Designing a minibinder for ArsR2

How does a small helical protein match a surface that is part oily, part polar and part charged? The site on ArsR2, a putative arsenical resistance operon repressor from Halobacterium salinarum, mixes methionine, alanine and leucine with serines, glutamines and arginines. A binder that covers these groups must make up for the water they lose. Every structure and binding effect described here is a computer prediction, not a measurement.

Target sequence: MVQDATADGVMDASDACCAPPGNVDSDAMATDLQVLSAMGNDTRYELLRRIANADDGVCVCDLEATVGVSQSAVSQALSRLYTAGLVTRRKEGSWRYYEPTETTEVLLETLDDLRGNHE

Starting binder sequence: SREEAIRAIRELISALKRIEAGEKVSNDELQRLMNAVYRVAFKYGKEDGLRAKALQDAVDDSEGEELKEYIREYIEFAEELLRKVSQ

Here is the predicted structure of the unmutated complex.
């Protein structure tokens, strides 16, 4: 059967007008925006990548040494990432360590796949 | 619940007022409260939800006198939201 341009000519305009846009789940939108906006900042994105790229948990002192913002800004950024569910943290002695969550791993892998920079 | 929403909003207002007064508030506590109130605001409408998010971002990304201005704006927003939820 031929895919045809004539179907466009017989397409009922009322069908196009009667086809409403898809619904949006408000709870899903709120959840997704919280995650995406936590990632969508220069400092938070850099910290997240450094945490995810480490072979093991990353100490907060190492993170503070590598970014070009104040210790207060780093602490605030990590708290934002933690409460958004993008990192976990643990304390070993006097040192605090951060690790990515599965959500972070999936999201960053997806971005890498779309960009084509990781293989 | 409505009661949990009212409590979260009141707790956020209290935390923001403490920051405005120069007191320390833990980053985890503030983020938890901002997240909770953001979710409440989104239930009342997309505009309220997006404004709550913009205020959260503004507070997270600001320092000094600019931060004080955003804290004041956030308190005003939260008080307005509290009135809506309480009706």

All edits are to the binder, which meets the target with its second and third helices. Each mutant is made from, and compared with, the baseline: the best design so far.

1. What does asparagine in place of Gln31 do? The modelled interaction stays about the same, so the baseline stands. On the second helix, glutamine lies against the target's Ser79, Arg80 and Thr83. The shorter amide leaves Arg80 but hydrogen-bonds to Ser79, and the binder's Asp60 loses a hydrogen bond to the target's Gln76. Gains and losses may cancel.

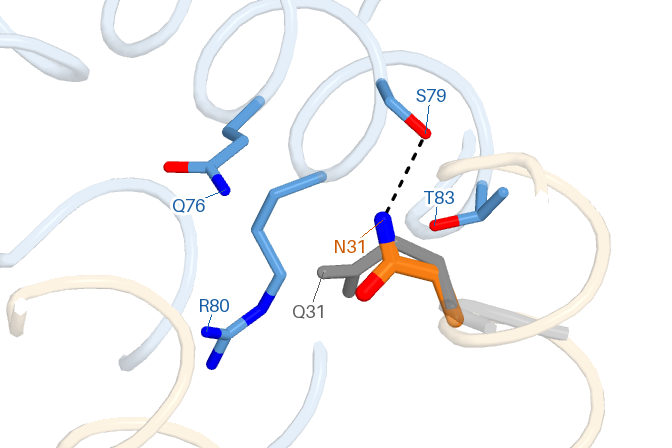
Asparagine (orange) in place of Gln31 (gray), with the target's Gln76, Ser79, Arg80 and Thr83 in blue. These views use one predicted model apiece and draw its polar contacts as dashes; a bond that most other predictions lack is treated as absent in the text.

2. How does proline in place of Phe42 fare? It is predicted to destabilize the complex and is dropped. Phenylalanine covers a nonpolar patch formed by the target's Met29, Ala30 and Leu33. The mutant cannot be placed reliably on the target, but proline removes the aromatic ring and probably distorts the second helix.

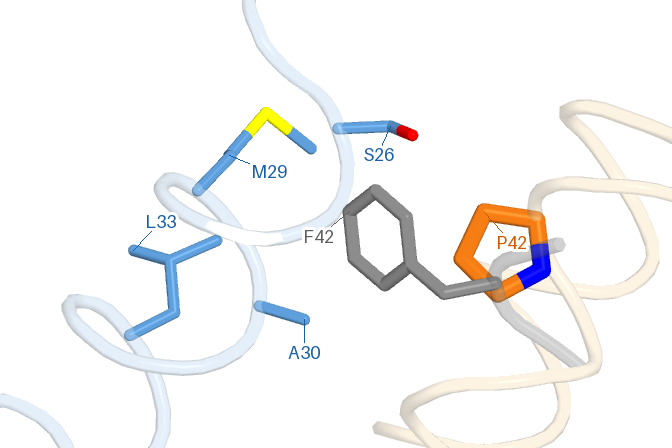
Proline in place of Phe42, with the target's Met29, Ala30 and Leu33.

3. What about leucine in place of Ile9, asparagine in place of Gln31 and tyrosine in place of Glu63? The modelled interaction gets weaker, and none is kept. In the baseline, Ile9 on the first helix has no lasting target contact, and Glu63 in a loop only grazes the target's Ser70. The mutant's position is uncertain, so contacts cannot explain the loss.

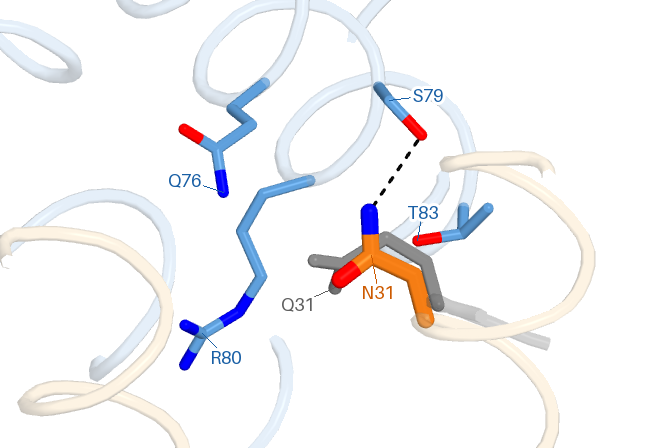
Asparagine in place of Gln31, with the target's Ser79, Arg80 and Thr83.

4. What happens with leucine in place of Lys53? The modelled interaction gets much stronger, and this mutant becomes the baseline. Lysine, on the third helix, rests against the target's Leu33 and Ser37 and hydrogen-bonds to the serine. Leucine touches both, while the binder's Asp57 takes over the hydrogen bond. A nonpolar side chain likely suits the target's leucine better and avoids the cost of partly burying a charge.

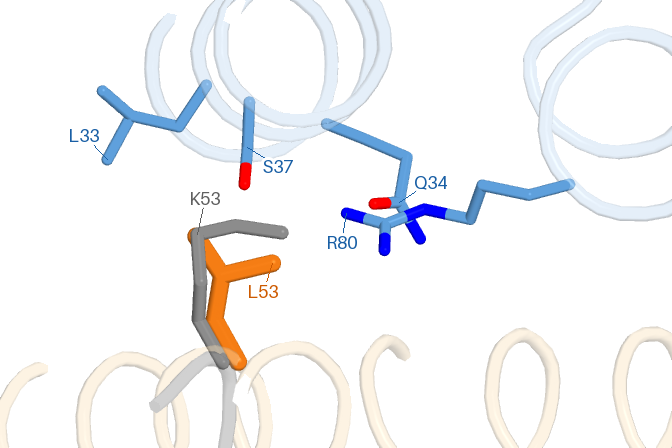
Leucine in place of Lys53, with the target's Leu33, Gln34 and Ser37.

5. What comes of serine in place of Ala54 and glutamate in place of Asp61? The pair is predicted to stabilize the complex, and both join the baseline. Neither residue at position 54 contacts the target consistently, and either acid at 61 forms a salt bridge with the target's Arg44. The contacts do not explain the gain or show which third-helix edit supplies it.

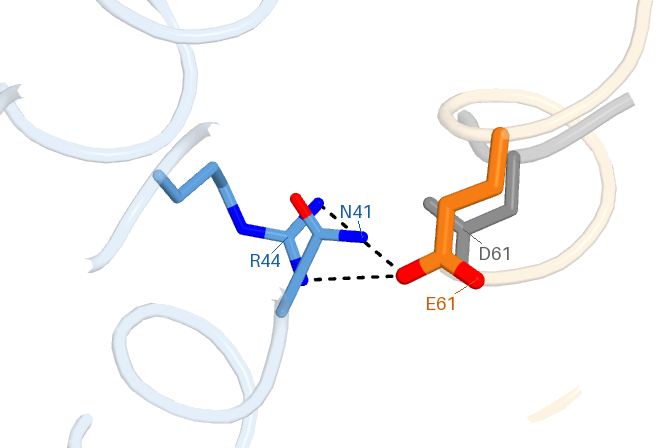
Glutamate in place of Asp61, with the target's Asn41 and Arg44.

6. How do alanine in place of Gln31 and alanine in place of Ser62 compare with the baseline? They make the modelled interaction weaker and are discarded. Ala31 still reaches the target's Ser79, but not Arg80 or Thr83. The binder also loses hydrogen bonds from Asn27 and Asp60, though Glu61 gains one. Lost coverage at 31 is a plausible cause, but the loop edit at 62, without a lasting target contact, could act indirectly.

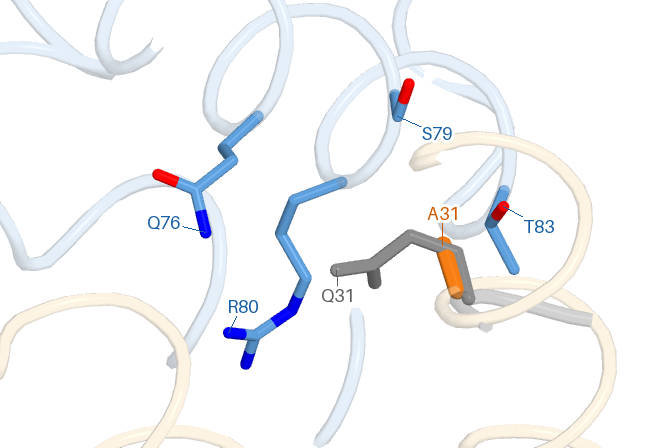
Alanine in place of Gln31, with the target's Ser79, Arg80 and Thr83.

7. What follows from glutamine in place of Asp28 and glycine in place of Tyr38? These second-helix edits are predicted to destabilize the complex, so the baseline holds. Aspartate forms salt bridges with the target's Arg89 and Arg96, whereas neutral glutamine hydrogen-bonds to Arg89 and leans on the target's Tyr82. Glycine gives up the tyrosine's contact with the target's Ala30, including a hydrogen bond to its backbone, and may loosen the helix. Either edit could be responsible.

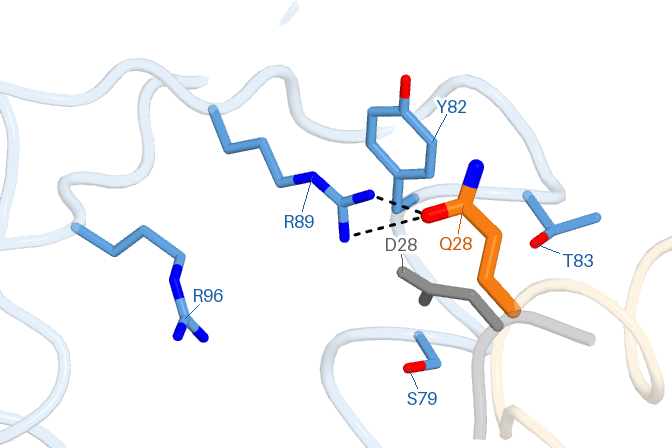
Glutamine in place of Asp28, with the target's Tyr82, Arg89 and Arg96.

8. What is the effect of asparagine in place of Gln31, tryptophan in place of Gln56 and isoleucine in place of Val59? The modelled interaction gets stronger, and all three carry forward. On the third helix, Gln56 meets only the target's Arg80, while tryptophan also spans its Gln34 and Thr83. Asn31 again hydrogen-bonds to the target's Ser79, and Ile59 just brushes the target's Gln76. The broad ring is a plausible source of the gain, though it is not tested alone.

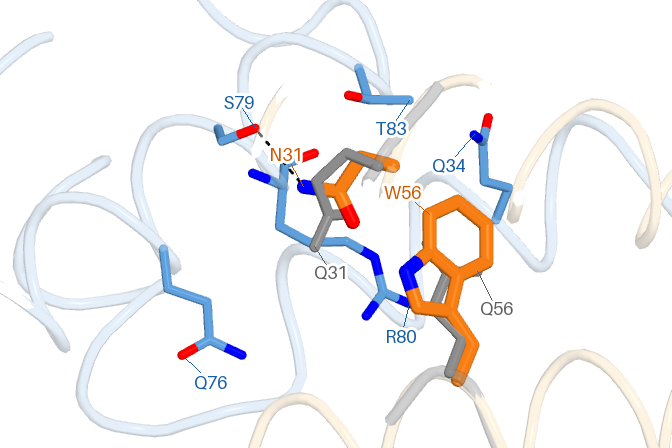
Asparagine in place of Gln31 and tryptophan in place of Gln56, with the target's Gln34, Ser79, Arg80 and Thr83.

9. What does aspartate in place of Glu61 do? The predicted stability of the complex is essentially unchanged, and glutamate stays. The shorter acid keeps the salt bridge to the target's Arg44 and adds a hydrogen bond to its Asn41, while the binder's Asp28 and Asn35 each lose one. Side-chain length seems to matter little between these acids.

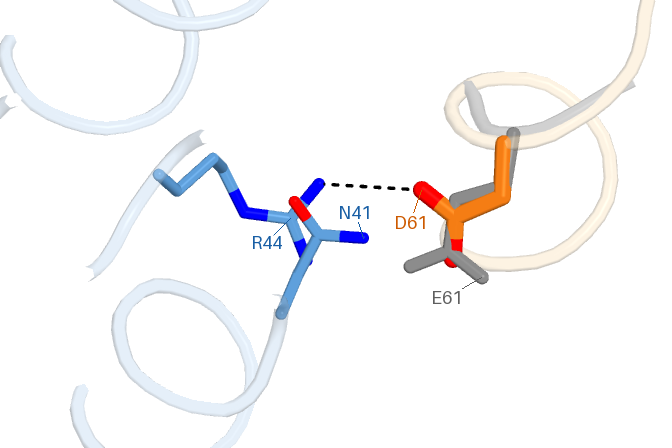
Aspartate in place of Glu61, with the target's Asn41 and Arg44.

10. How does a mutant fare with tyrosine in place of Asn35, leucine in place of Lys46 and glutamate in place of Trp56? Its modelled interaction gets much weaker, and it is set aside. Tyr35 touches the target's Gln34 but loses the hydrogen bond to it and the contact with the target's Thr83. Leu46, like lysine, meets the target's Met29. Glu56 gains a salt bridge with the target's Arg80 but leaves Gln34 and Thr83. Lost coverage may outweigh the new charge pairing, though no single edit can be blamed.

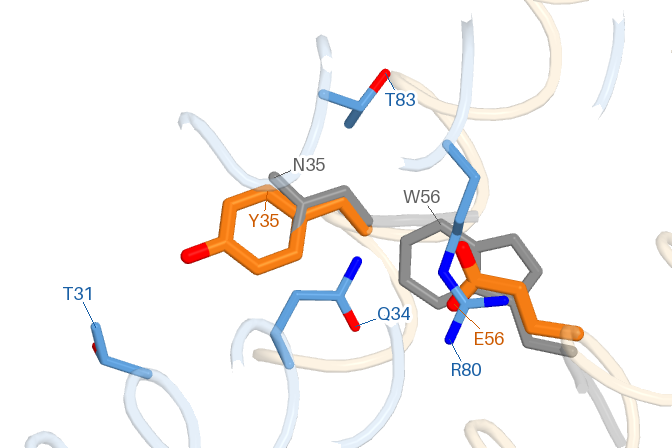
Glutamate in place of Trp56 and tyrosine in place of Asn35, with the target's Gln34, Arg80 and Thr83.

11. What about leucine in place of Asp60? This edit is predicted to destabilize the complex and is not kept. Aspartate, on the third helix, forms a salt bridge with the target's Arg80 and a hydrogen bond with its Gln76. Leucine lies against both but can make neither bond, and the binder's Glu61 loses its bridge to the target's Arg44. Nonpolar contact appears a poor substitute for charge here.

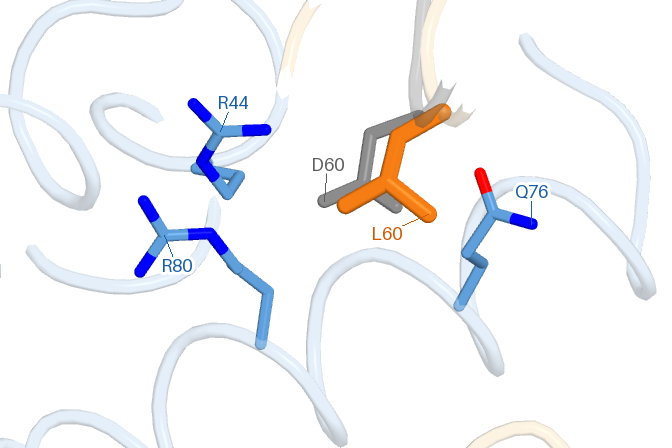
Leucine in place of Asp60, with the target's Arg44, Gln76 and Arg80.

12. What happens with leucine in place of Asn35? The modelled interaction gets slightly stronger, giving a new baseline. On the second helix, leucine gives up a hydrogen bond to the target's Gln34 but nestles against that residue and Thr83. The binder's Leu53 also gains contact with Gln34 as Trp56 loses it. The hydrogen bond may be worth little in competition with water, and leucine generally favors a helix more than asparagine does.

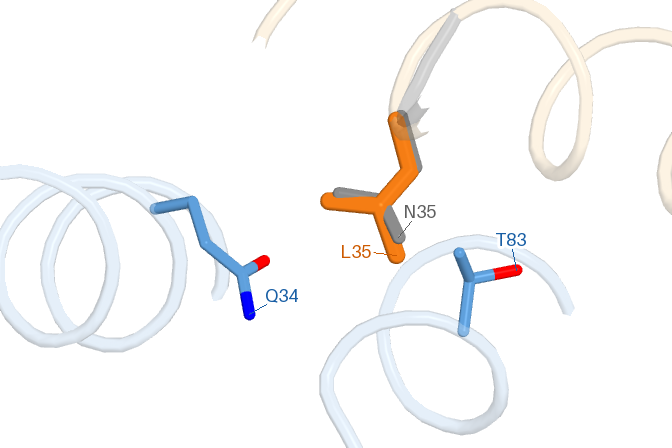
Leucine in place of Asn35, with the target's Gln34 and Thr83.

13. What comes of glutamate in place of Leu35, aspartate in place of Leu50 and asparagine in place of Glu61? Together they are predicted to destabilize the complex greatly, and the baseline remains. No dependable arrangement emerges, leaving only the old contacts as clues. Acids replace one leucine beside the target's Gln34 and Thr83 and another that skims its Leu33, while position 61 loses the charge that pairs with the target's Arg44. Any of these could contribute.

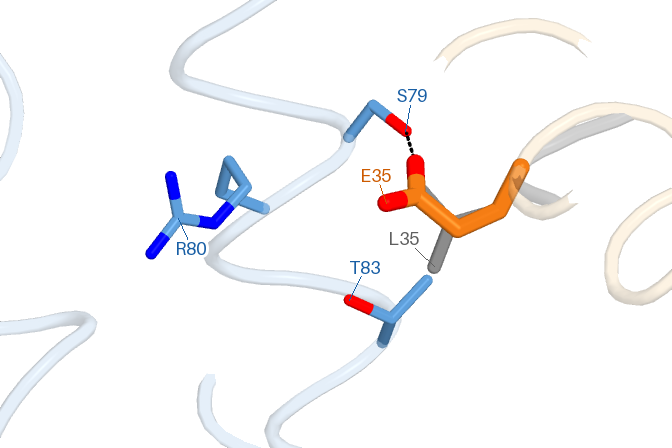
Glutamate in place of Leu35, with the old binder laid onto the new pose and the target's Ser79, Arg80 and Thr83 drawn.

14. How does alanine in place of Asp60 fare? The modelled interaction gets weaker, so aspartate stays. In this baseline it pairs with the target's Arg44 and Arg80 and hydrogen-bonds to its Gln76. Alanine hardly reaches any of them. Since both small and large nonpolar replacements fall short, the carboxylate itself probably matters.

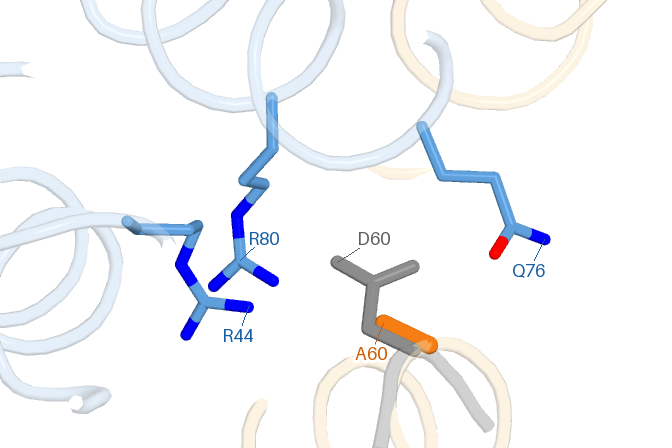
Alanine in place of Asp60, with the target's Arg44, Gln76 and Arg80.

15. What is the effect of phenylalanine in place of Asn27, glutamine in place of Asn31 and lysine in place of Glu66? The modelled interaction holds roughly level, and none is adopted. Phe27, on the second helix, trades a hydrogen bond to the target's Ser75 for contact with its Ser72 and Ser75. Gln31 regains the target's Arg80 but loses the hydrogen bond to Ser79, and Lys66 on the fourth helix has no regular target partner. These exchanges may balance out.

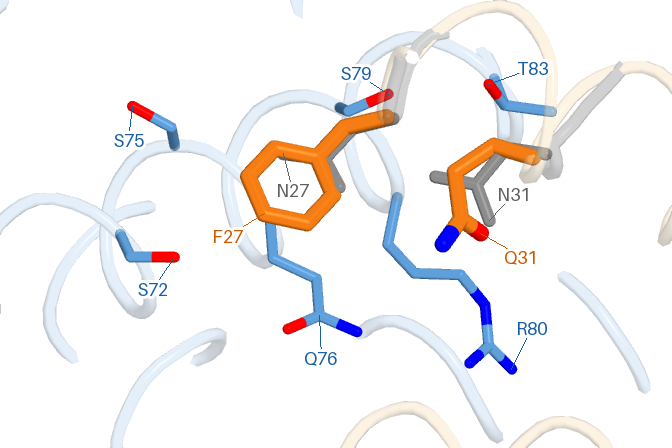
Phenylalanine in place of Asn27 and glutamine in place of Asn31, with the target's Ser72, Ser75, Ser79 and Arg80.

The best design is mutant 12, whose modelled interaction is much stronger than the starting binder's and whose interface is predicted with confidence. Its new residues are Asn31, Leu35, Leu53, Ser54, Trp56, Ile59 and Glu61.

Final binder sequence: SREEAIRAIRELISALKRIEAGEKVSNDELNRLMLAVYRVAFKYGKEDGLRALSLWDAIDESEGEELKEYIREYIEFAEELLRKVSQ

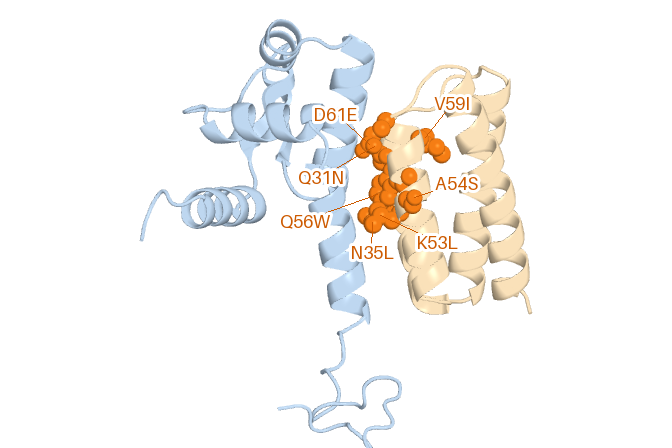
The whole final complex, with the target pale blue, the binder pale orange and side chains that differ from the start as orange spheres.

What does this target want from a binder? Along the target's helix from Met29 to Ser37, the predictions favor nonpolar and aromatic side chains. Leucine at binder position 53 gives the clearest gain, leucine at 35 adds a little, and Tyr38 and Phe42 cover the area around the target's Ala30. Tryptophan at 56, over the target's Arg80 and Thr83, is favored too, though only tested alongside other edits.

Opposite the target's arginines, the predictions favor acids on the binder: aspartate at 60 for Arg44 and Arg80, either acid at 61 for Arg44, and probably aspartate at 28 for Arg89. Either amide serves at 31. They disfavor proline at 42 and nonpolar residues at 60. Less certainly, because the edits come in groups, they warn against shrinking 31 to alanine or 38 to glycine, neutralizing 28 or 61, and putting acids at 35, 50 or 56.